Designing a minibinder for a DUF1893 domain-containing protein

The target is a DUF1893 domain-containing protein: MVLDLEIAKKVLKEKNFSLVIVNSGKIIFESKNEGISDFLKAVENYGEELKGSSVADSVVGKAIAMLCRYAKVKAVYALMISEKGAEALRKGKIFFEFEEIVPAILNKKKDGICPFEKLVLNLEDEEESYKKIKEFLKSLLPEKFNGPTGI

The starting binder is: MKIELTKADRDAIDEAVLRITDRLVDKYYESDSEEEQEYYYEQYKRVNRAWAAIMKASFEKEN

Predicted structure:
Amino acid sequence: MVLDLEIAKKVLKEKNFSLVIVNSGKIIFESKNEGISDFLKAVENYGEELKGSSVADSVVGKAIAMLCRYAKVKAVYALMISEKGAEALRKGKIFFEFEEIVPAILNKKKDGICPFEKLVLNLEDEEESYKKIKEFLKSLLPEKFNGPTGI
Amino acid sequence: MKIELTKADRDAIDEAVLRITDRLVDKYYESDSEEEQEYYYEQYKRVNRAWAAIMKASFEKEN
Repeated sequence: MVLDLEIAKKVLKEKNFSLVIVNSGKIIFESKNEGISDFLKAVENYGEELKGSSVADSVVGKAIAMLCRYAKVKAVYALMISEKGAEALRKGKIFFEFEEIVPAILNKKKDGICPFEKLVLNLEDEEESYKKIKEFLKSLLPEKFNGPTGI
Repeated sequence: MKIELTKADRDAIDEAVLRITDRLVDKYYESDSEEEQEYYYEQYKRVNRAWAAIMKASFEKEN
């Protein structure tokens, strides 16, 4: 059984984090920031250390699910997971547990339509999804951070 | 409790659940009343929870 997933779940809920990644019994990444940016940072910074890891996240949609597949995450715990997120994880053979799973979250709230969810909606390849998410996030940064003189 | 499943069995369950959940989501969006939507939402949740329980019980049998 996935001891790492139980550690990640416990830390997420008890410490009010939005993202916790555990591998080999050790917490390798924590964040209280919601959204995809910190998970992408973890993928960039830890690379192969994410392979076989367990991820606890407050909200998992398809974009996060595809990043989990790209990083070869073994197991996911979500406080809330969308239907498209669950579908993506299942297709990627990633075990997941959840507190709440919703089929309608994307239709019932106008502010629930995340541009990252739209970006990956019709993608099936996790490497393509990773590249598109990364490029899109870069395009959202203010010009000063991407700078004409160099970032 | 542990459940003994082969990789092929887990894959078959994954495919069956993908089809069932797709249909339940379709039914949810097709529903015209809150009562029908609640029914399909509860069935959808129940299927996903059952899947997670089965897979968790068999997760380490791979190979």

All structures and effects on binding here are computed, judged from a model's prediction of the interface rather than measured.

Q: What happens in a trial of W to R at position 51 and K to E at position 56 of the binder?

A: Computed binding goes down sharply, and the binder cannot be placed reliably. Its W51 lay against target R90, F95 and F96, while K56 formed salt bridges with target E6 and E97. Each substitution brings like charges together, a plausible cause, though either could dominate.

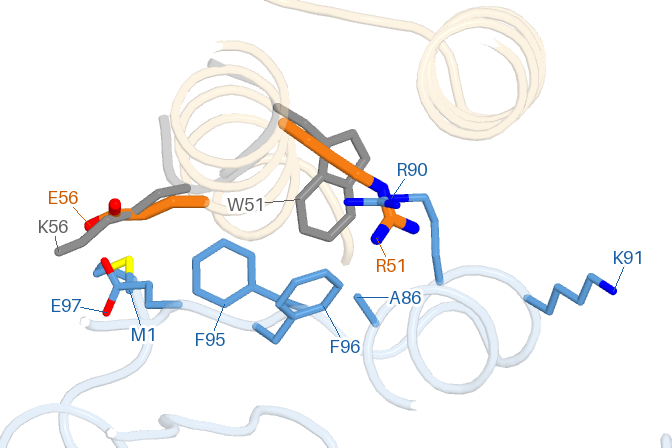
W to R at 51 and K to E at 56, overlaid on the earlier pose near target R90, F95 and E97, with old side chains gray, new ones orange and target residues blue. Only one of the repeated predictions is pictured each time, with dashes for its possible hydrogen bonds; some don't hold up in repeat predictions, and the text doesn't count them.

Q: What about D to A at position 14 with Y to F at position 44?

A: This pair is predicted to diminish binding greatly, leaving the pose uncertain. Binder D14 touched target R90 and paired with K93; binder Y44 rested on target E83 and I101. The lost charge, the lost hydroxyl or both may matter.

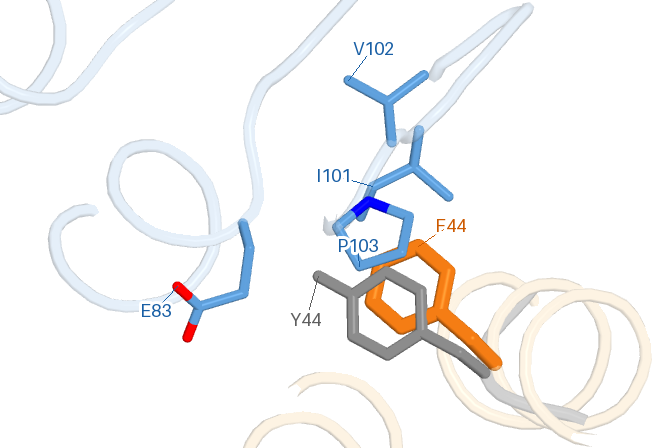
Y to F at 44, overlaid on the earlier pose near target E83 and I101.

Q: What does E to D at position 4 do?

A: Computed binding goes up, and this design becomes the reference. Neither side chain steadily touches the target from this binder loop, so contacts do not explain the gain.

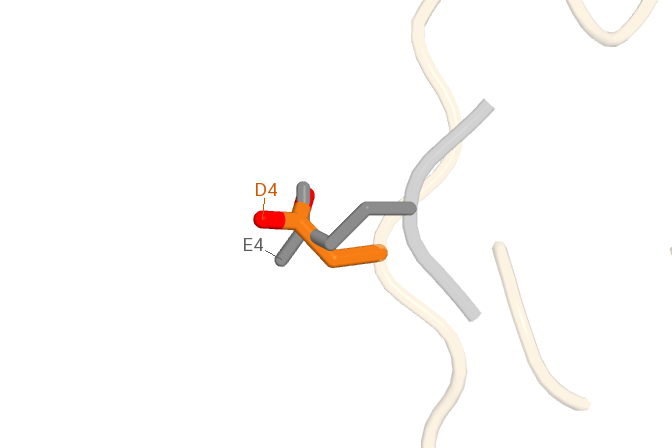
E to D at 4, with no target residue close enough to show.

Q: How does K to F at position 45 fare?

A: Predicted binding falls steeply, and no dependable pose emerges. K45, on the binder's second helix, lay against target I101. A rigid ring may fit poorly where a flexible chain could bend.

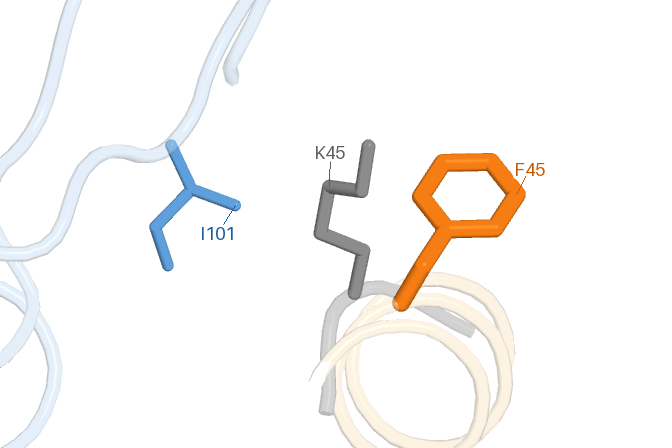
K to F at 45, overlaid on the earlier pose beside target I101.

Q: And L to Y at position 18?

A: Computed binding drops far, with the binder's placement in doubt. L18, on its first helix, nestled against target E87, R90 and K91. Their side chains have nonpolar stems that suit leucine but may leave too little room for tyrosine.

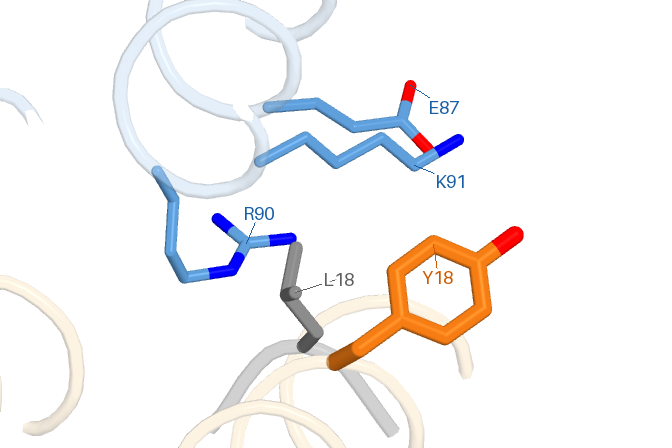
L to Y at 18, with target E87, R90 and K91.

Q: What follows from V to R at position 17 and K to Y at position 56?

A: Together they are predicted to diminish binding severely, and the pose is unresolved. Binder V17 touched target R90, which could repel another arginine. Tyrosine at 56 also cannot keep the salt bridges to target E6 and E97.

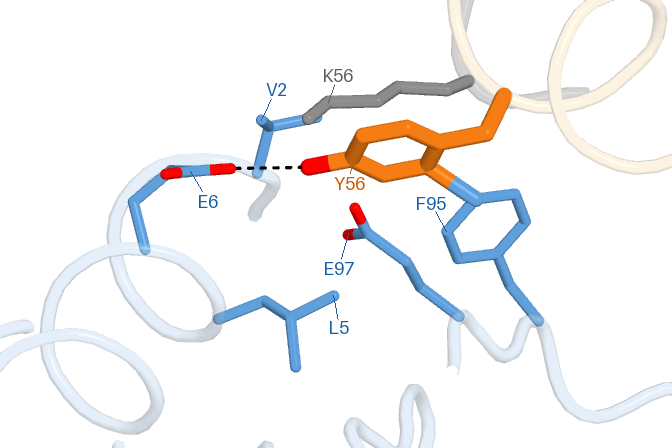
K to Y at 56, with target E6, F95 and E97.

Q: What comes of K to E at position 7 and Y to F at position 29?

A: The pair is predicted to boost binding and joins D4 in the reference. Position 7 has no lasting target contact either way. Binder F29 settles against target P103, which Y29 only grazed. Binder V25 also reaches P103, and Y44 gains contact with target V102 and a hydrogen bond to E83, while K45 leaves target I101. Closer nonpolar packing may help, though neither substitution is tested alone.

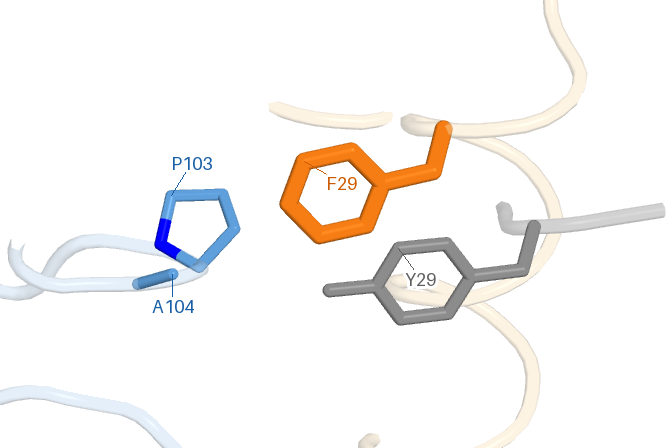
Y to F at 29, with target P103 and A104.

Q: How about D to N at position 14?

A: Computed binding goes down heavily, with no trustworthy pose. Binder D14 only brushes target R90 and K93 in the reference. Since asparagine is similar in size but neutral, attraction to these positive residues probably matters even without close contact.

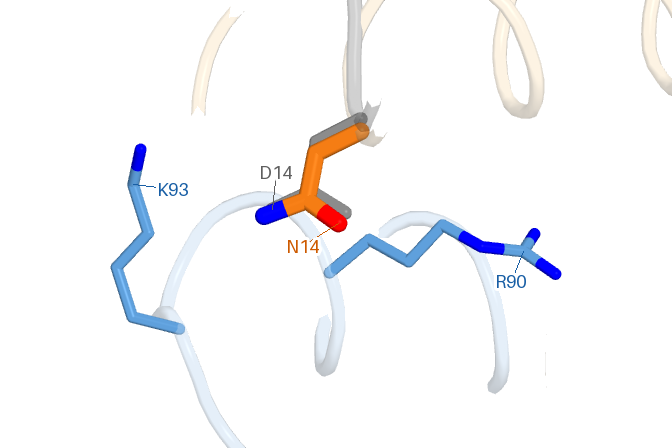
D to N at 14, overlaid on the earlier pose near target R90 and K93.

Q: What is the effect of Y to F at position 41 and E to K at position 60?

A: Computed binding goes up, and both enter the reference. Binder Y41 touched target P103 and hydrogen-bonded to the I101 backbone; F41 gives up that bond but covers I101, V102 and P103. Position 60 loses a faint contact with target V2. Binder K45 regains target I101 and A52 meets F95, while binder L18 leaves target E87, and V25 and F29 leave P103. Broader nonpolar contact may explain the gain, but K60 could contribute.

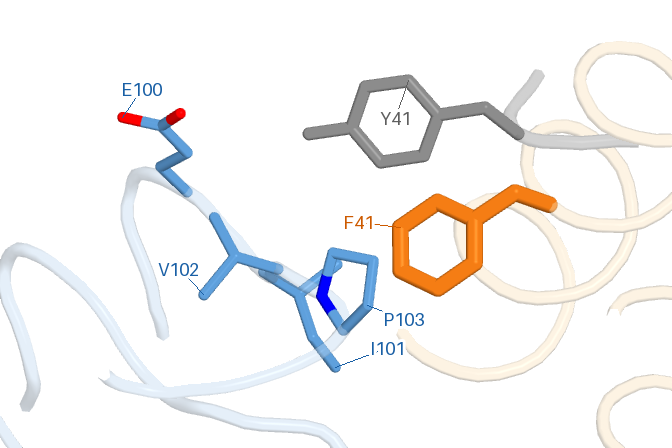
Y to F at 41, with target I101, V102 and P103.

Q: What about Y to F at position 44 alongside E to D at position 62?

A: Predicted binding declines steeply. Binder F44 keeps tyrosine's contacts with target E83 and I101, but the shorter D62 loses the salt bridge that E62 made with target K74. That loss or the missing hydroxyl could be responsible.

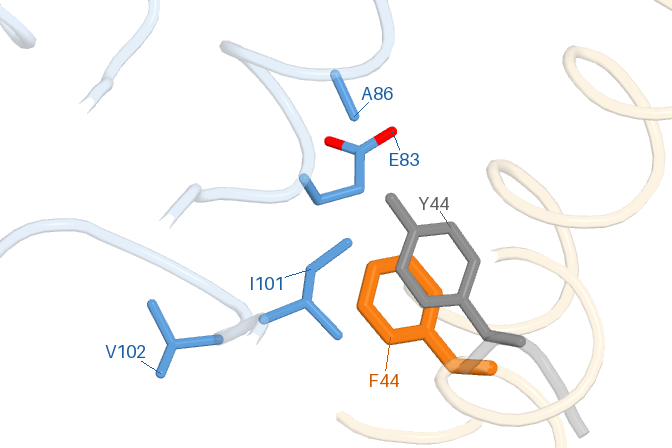
Y to F at 44, with target E83 and I101.

Q: How do F to Y at position 41 and Y to H at position 44 fare?

A: They are predicted to diminish binding greatly. Binder Y41 recovers its backbone hydrogen bond to target I101 but loses V102 and P103. Binder H44 still meets target E83 and I101, with a smaller, more polar ring. Both changes may thin the nonpolar contact.

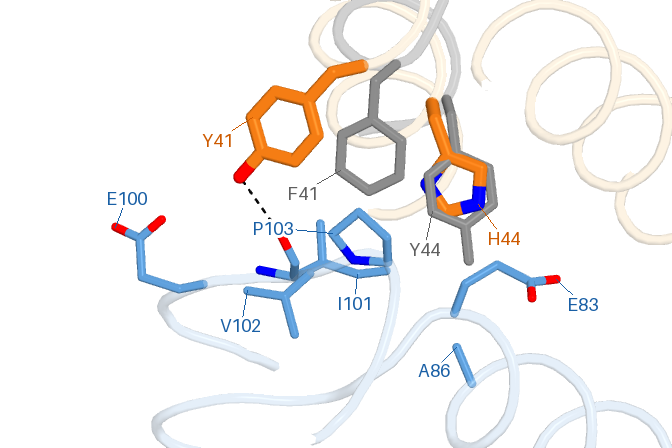
F to Y at 41 and Y to H at 44, with target E83, I101, V102 and P103.

Q: What happens with D to N at position 22 and F to W at position 59?

A: Computed binding goes down. Binder N22 removes a negative charge near target E83 and E87, which might be expected to help. The bulkier W59 keeps target F95 but trades M1 for V2 and K74, and binder D14 slips off target R90. These shifts may outweigh any relief from repulsion.

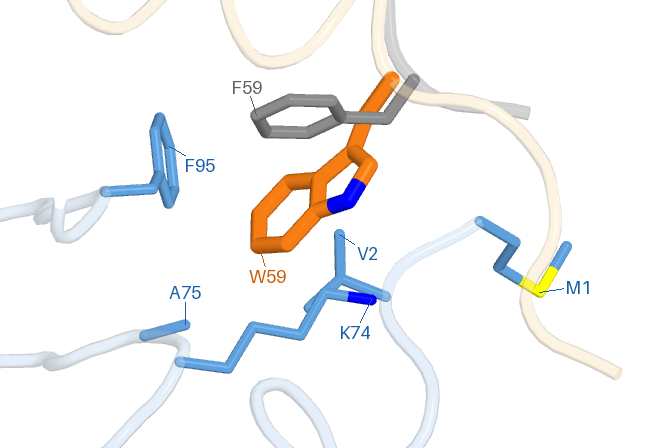
F to W at 59, with target M1, V2, K74 and F95.

Q: And F to P at position 41 with R to N at position 49?

A: A large fall in binding is predicted. Binder P41 scarcely reaches target I101, loses V102 and P103, and may distort its helix. Binder N49 loses arginine's contact with target F98 and its hydrogen bonds to the F98 and E99 backbone. New contacts from binder Y44 and K45 apparently cannot compensate.

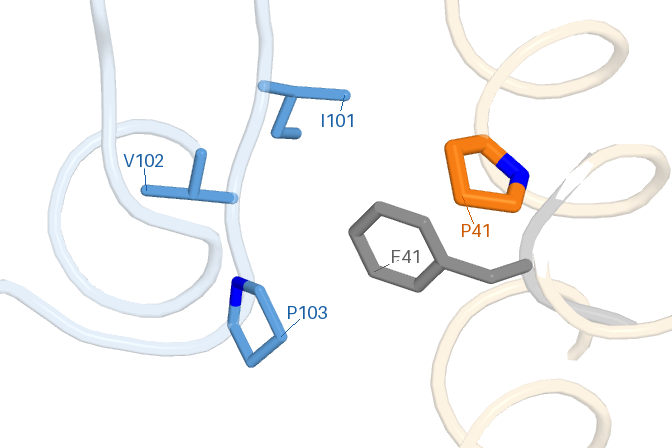
F to P at 41, with target I101, V102 and P103.

Q: What do D to E at position 11 and F to L at position 41 do?

A: Computed binding goes down sharply. Binder E11 preserves the salt bridge to target K93, but L41 retains only P103 of phenylalanine's partners. Binder D14 and A52 also lose target R90 and F95, respectively. Leucine may be too small, although E11 could share the blame.

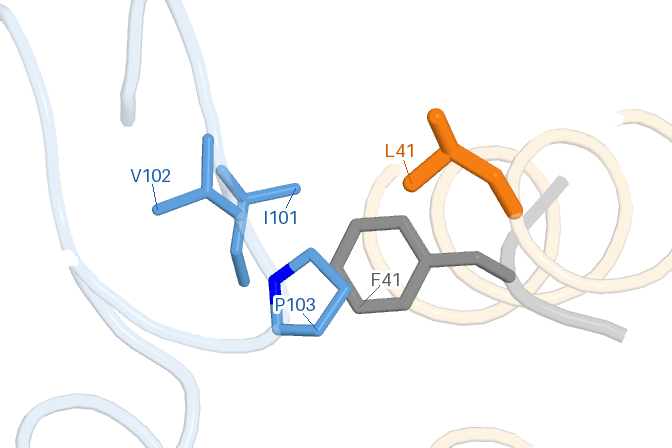
F to L at 41, with target I101, V102 and P103.

Q: What results from N to E at position 48 and M to K at position 55?

A: The pair is predicted to diminish binding severely. Binder E48 turns a hydrogen bond with target R90 into a salt bridge but loses I101, while K55 still touches target F95. Binder W51 loses target R90, F95 and F96, suggesting that the added charges disturb the packing between them.

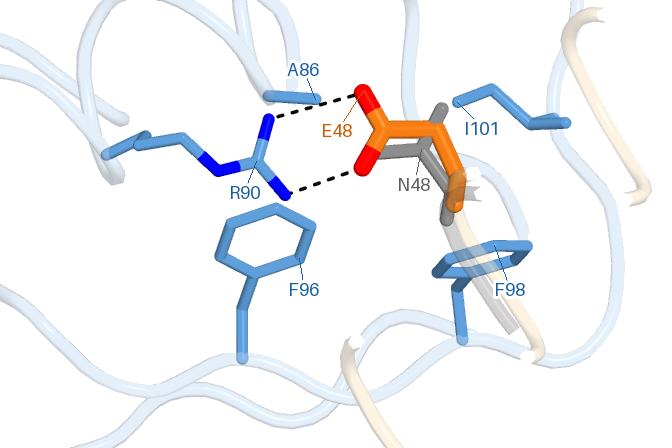
N to E at 48, with target R90, F98 and I101.

Q: How does Y to L at position 44 turn out?

A: Predicted binding drops far. Binder L44 loses target I101 and hardly reaches E83, though binder N48 gains a hydrogen bond to E83. Spanning this site seems to need tyrosine's length, consistent with the phenylalanine and histidine trials.

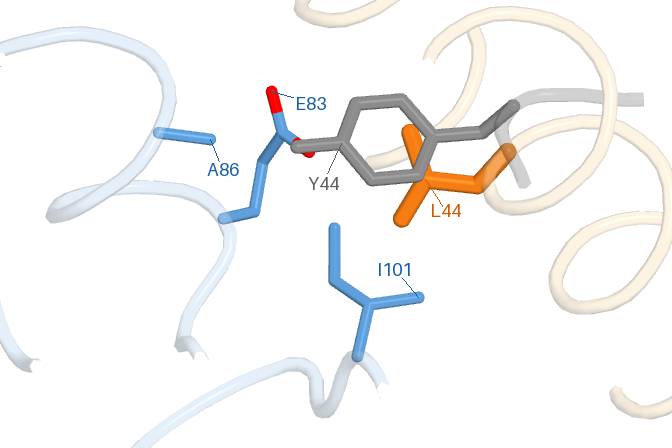
Y to L at 44, with target E83, A86 and I101.

Q: What about D to Q at position 14 with V to A at position 25?

A: Computed binding goes down greatly, and the pose becomes unreliable. Binder D14 lay against target R90, and V25 against target E83. Glutamine removes the negative charge, as alanine and asparagine did, but the smaller A25 may also cost contact.

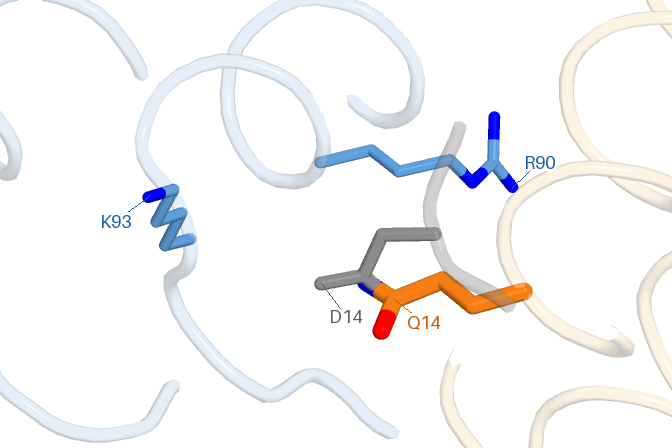
D to Q at 14, with target R90 and K93.

The best design overall carries D4, E7, F29, F41 and K60, and is predicted to bind far better than the start, with a confidently modelled interface: MKIDLTEADRDAIDEAVLRITDRLVDKYFESDSEEEQEYYFEQYKRVNRAWAAIMKASFKKEN

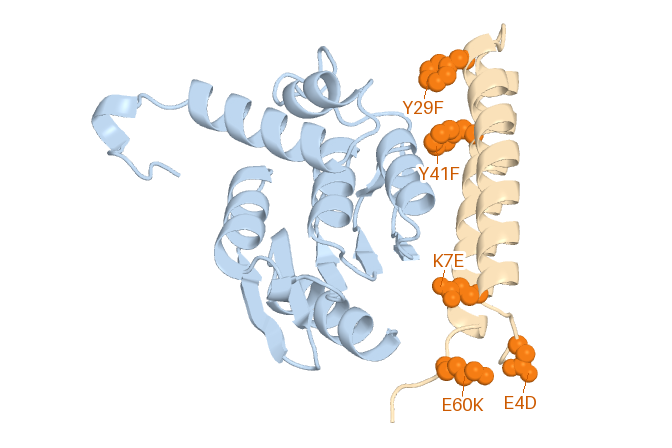
The final complex, with the target pale blue, the binder pale orange and side chains that differ from the start as orange spheres.

Q: What does this target want from a binder?

A: The predictions favor nonpolar cover for the target's stretch from F95 to P103: binder F41 on I101, V102 and P103, Y44 between E83 and I101, W51 on R90, F95 and F96, and M55 and F59 on F95. Around this, they favor acidic binder residues at 11 and 14 facing target K93 and R90, and compact nonpolar ones at 17 and 18. The best design also keeps binder N48 bonded to target R90, R49 to the target backbone, K56 paired with target E6 and E97, and E62 with target K74.

The clearest things to avoid are neutralizing binder position 14, putting an aromatic ring at 18 or 45, and shortening 44 to leucine. Paired substitutions also caution, less directly, against shrinking 41 or adding charge at and around 51.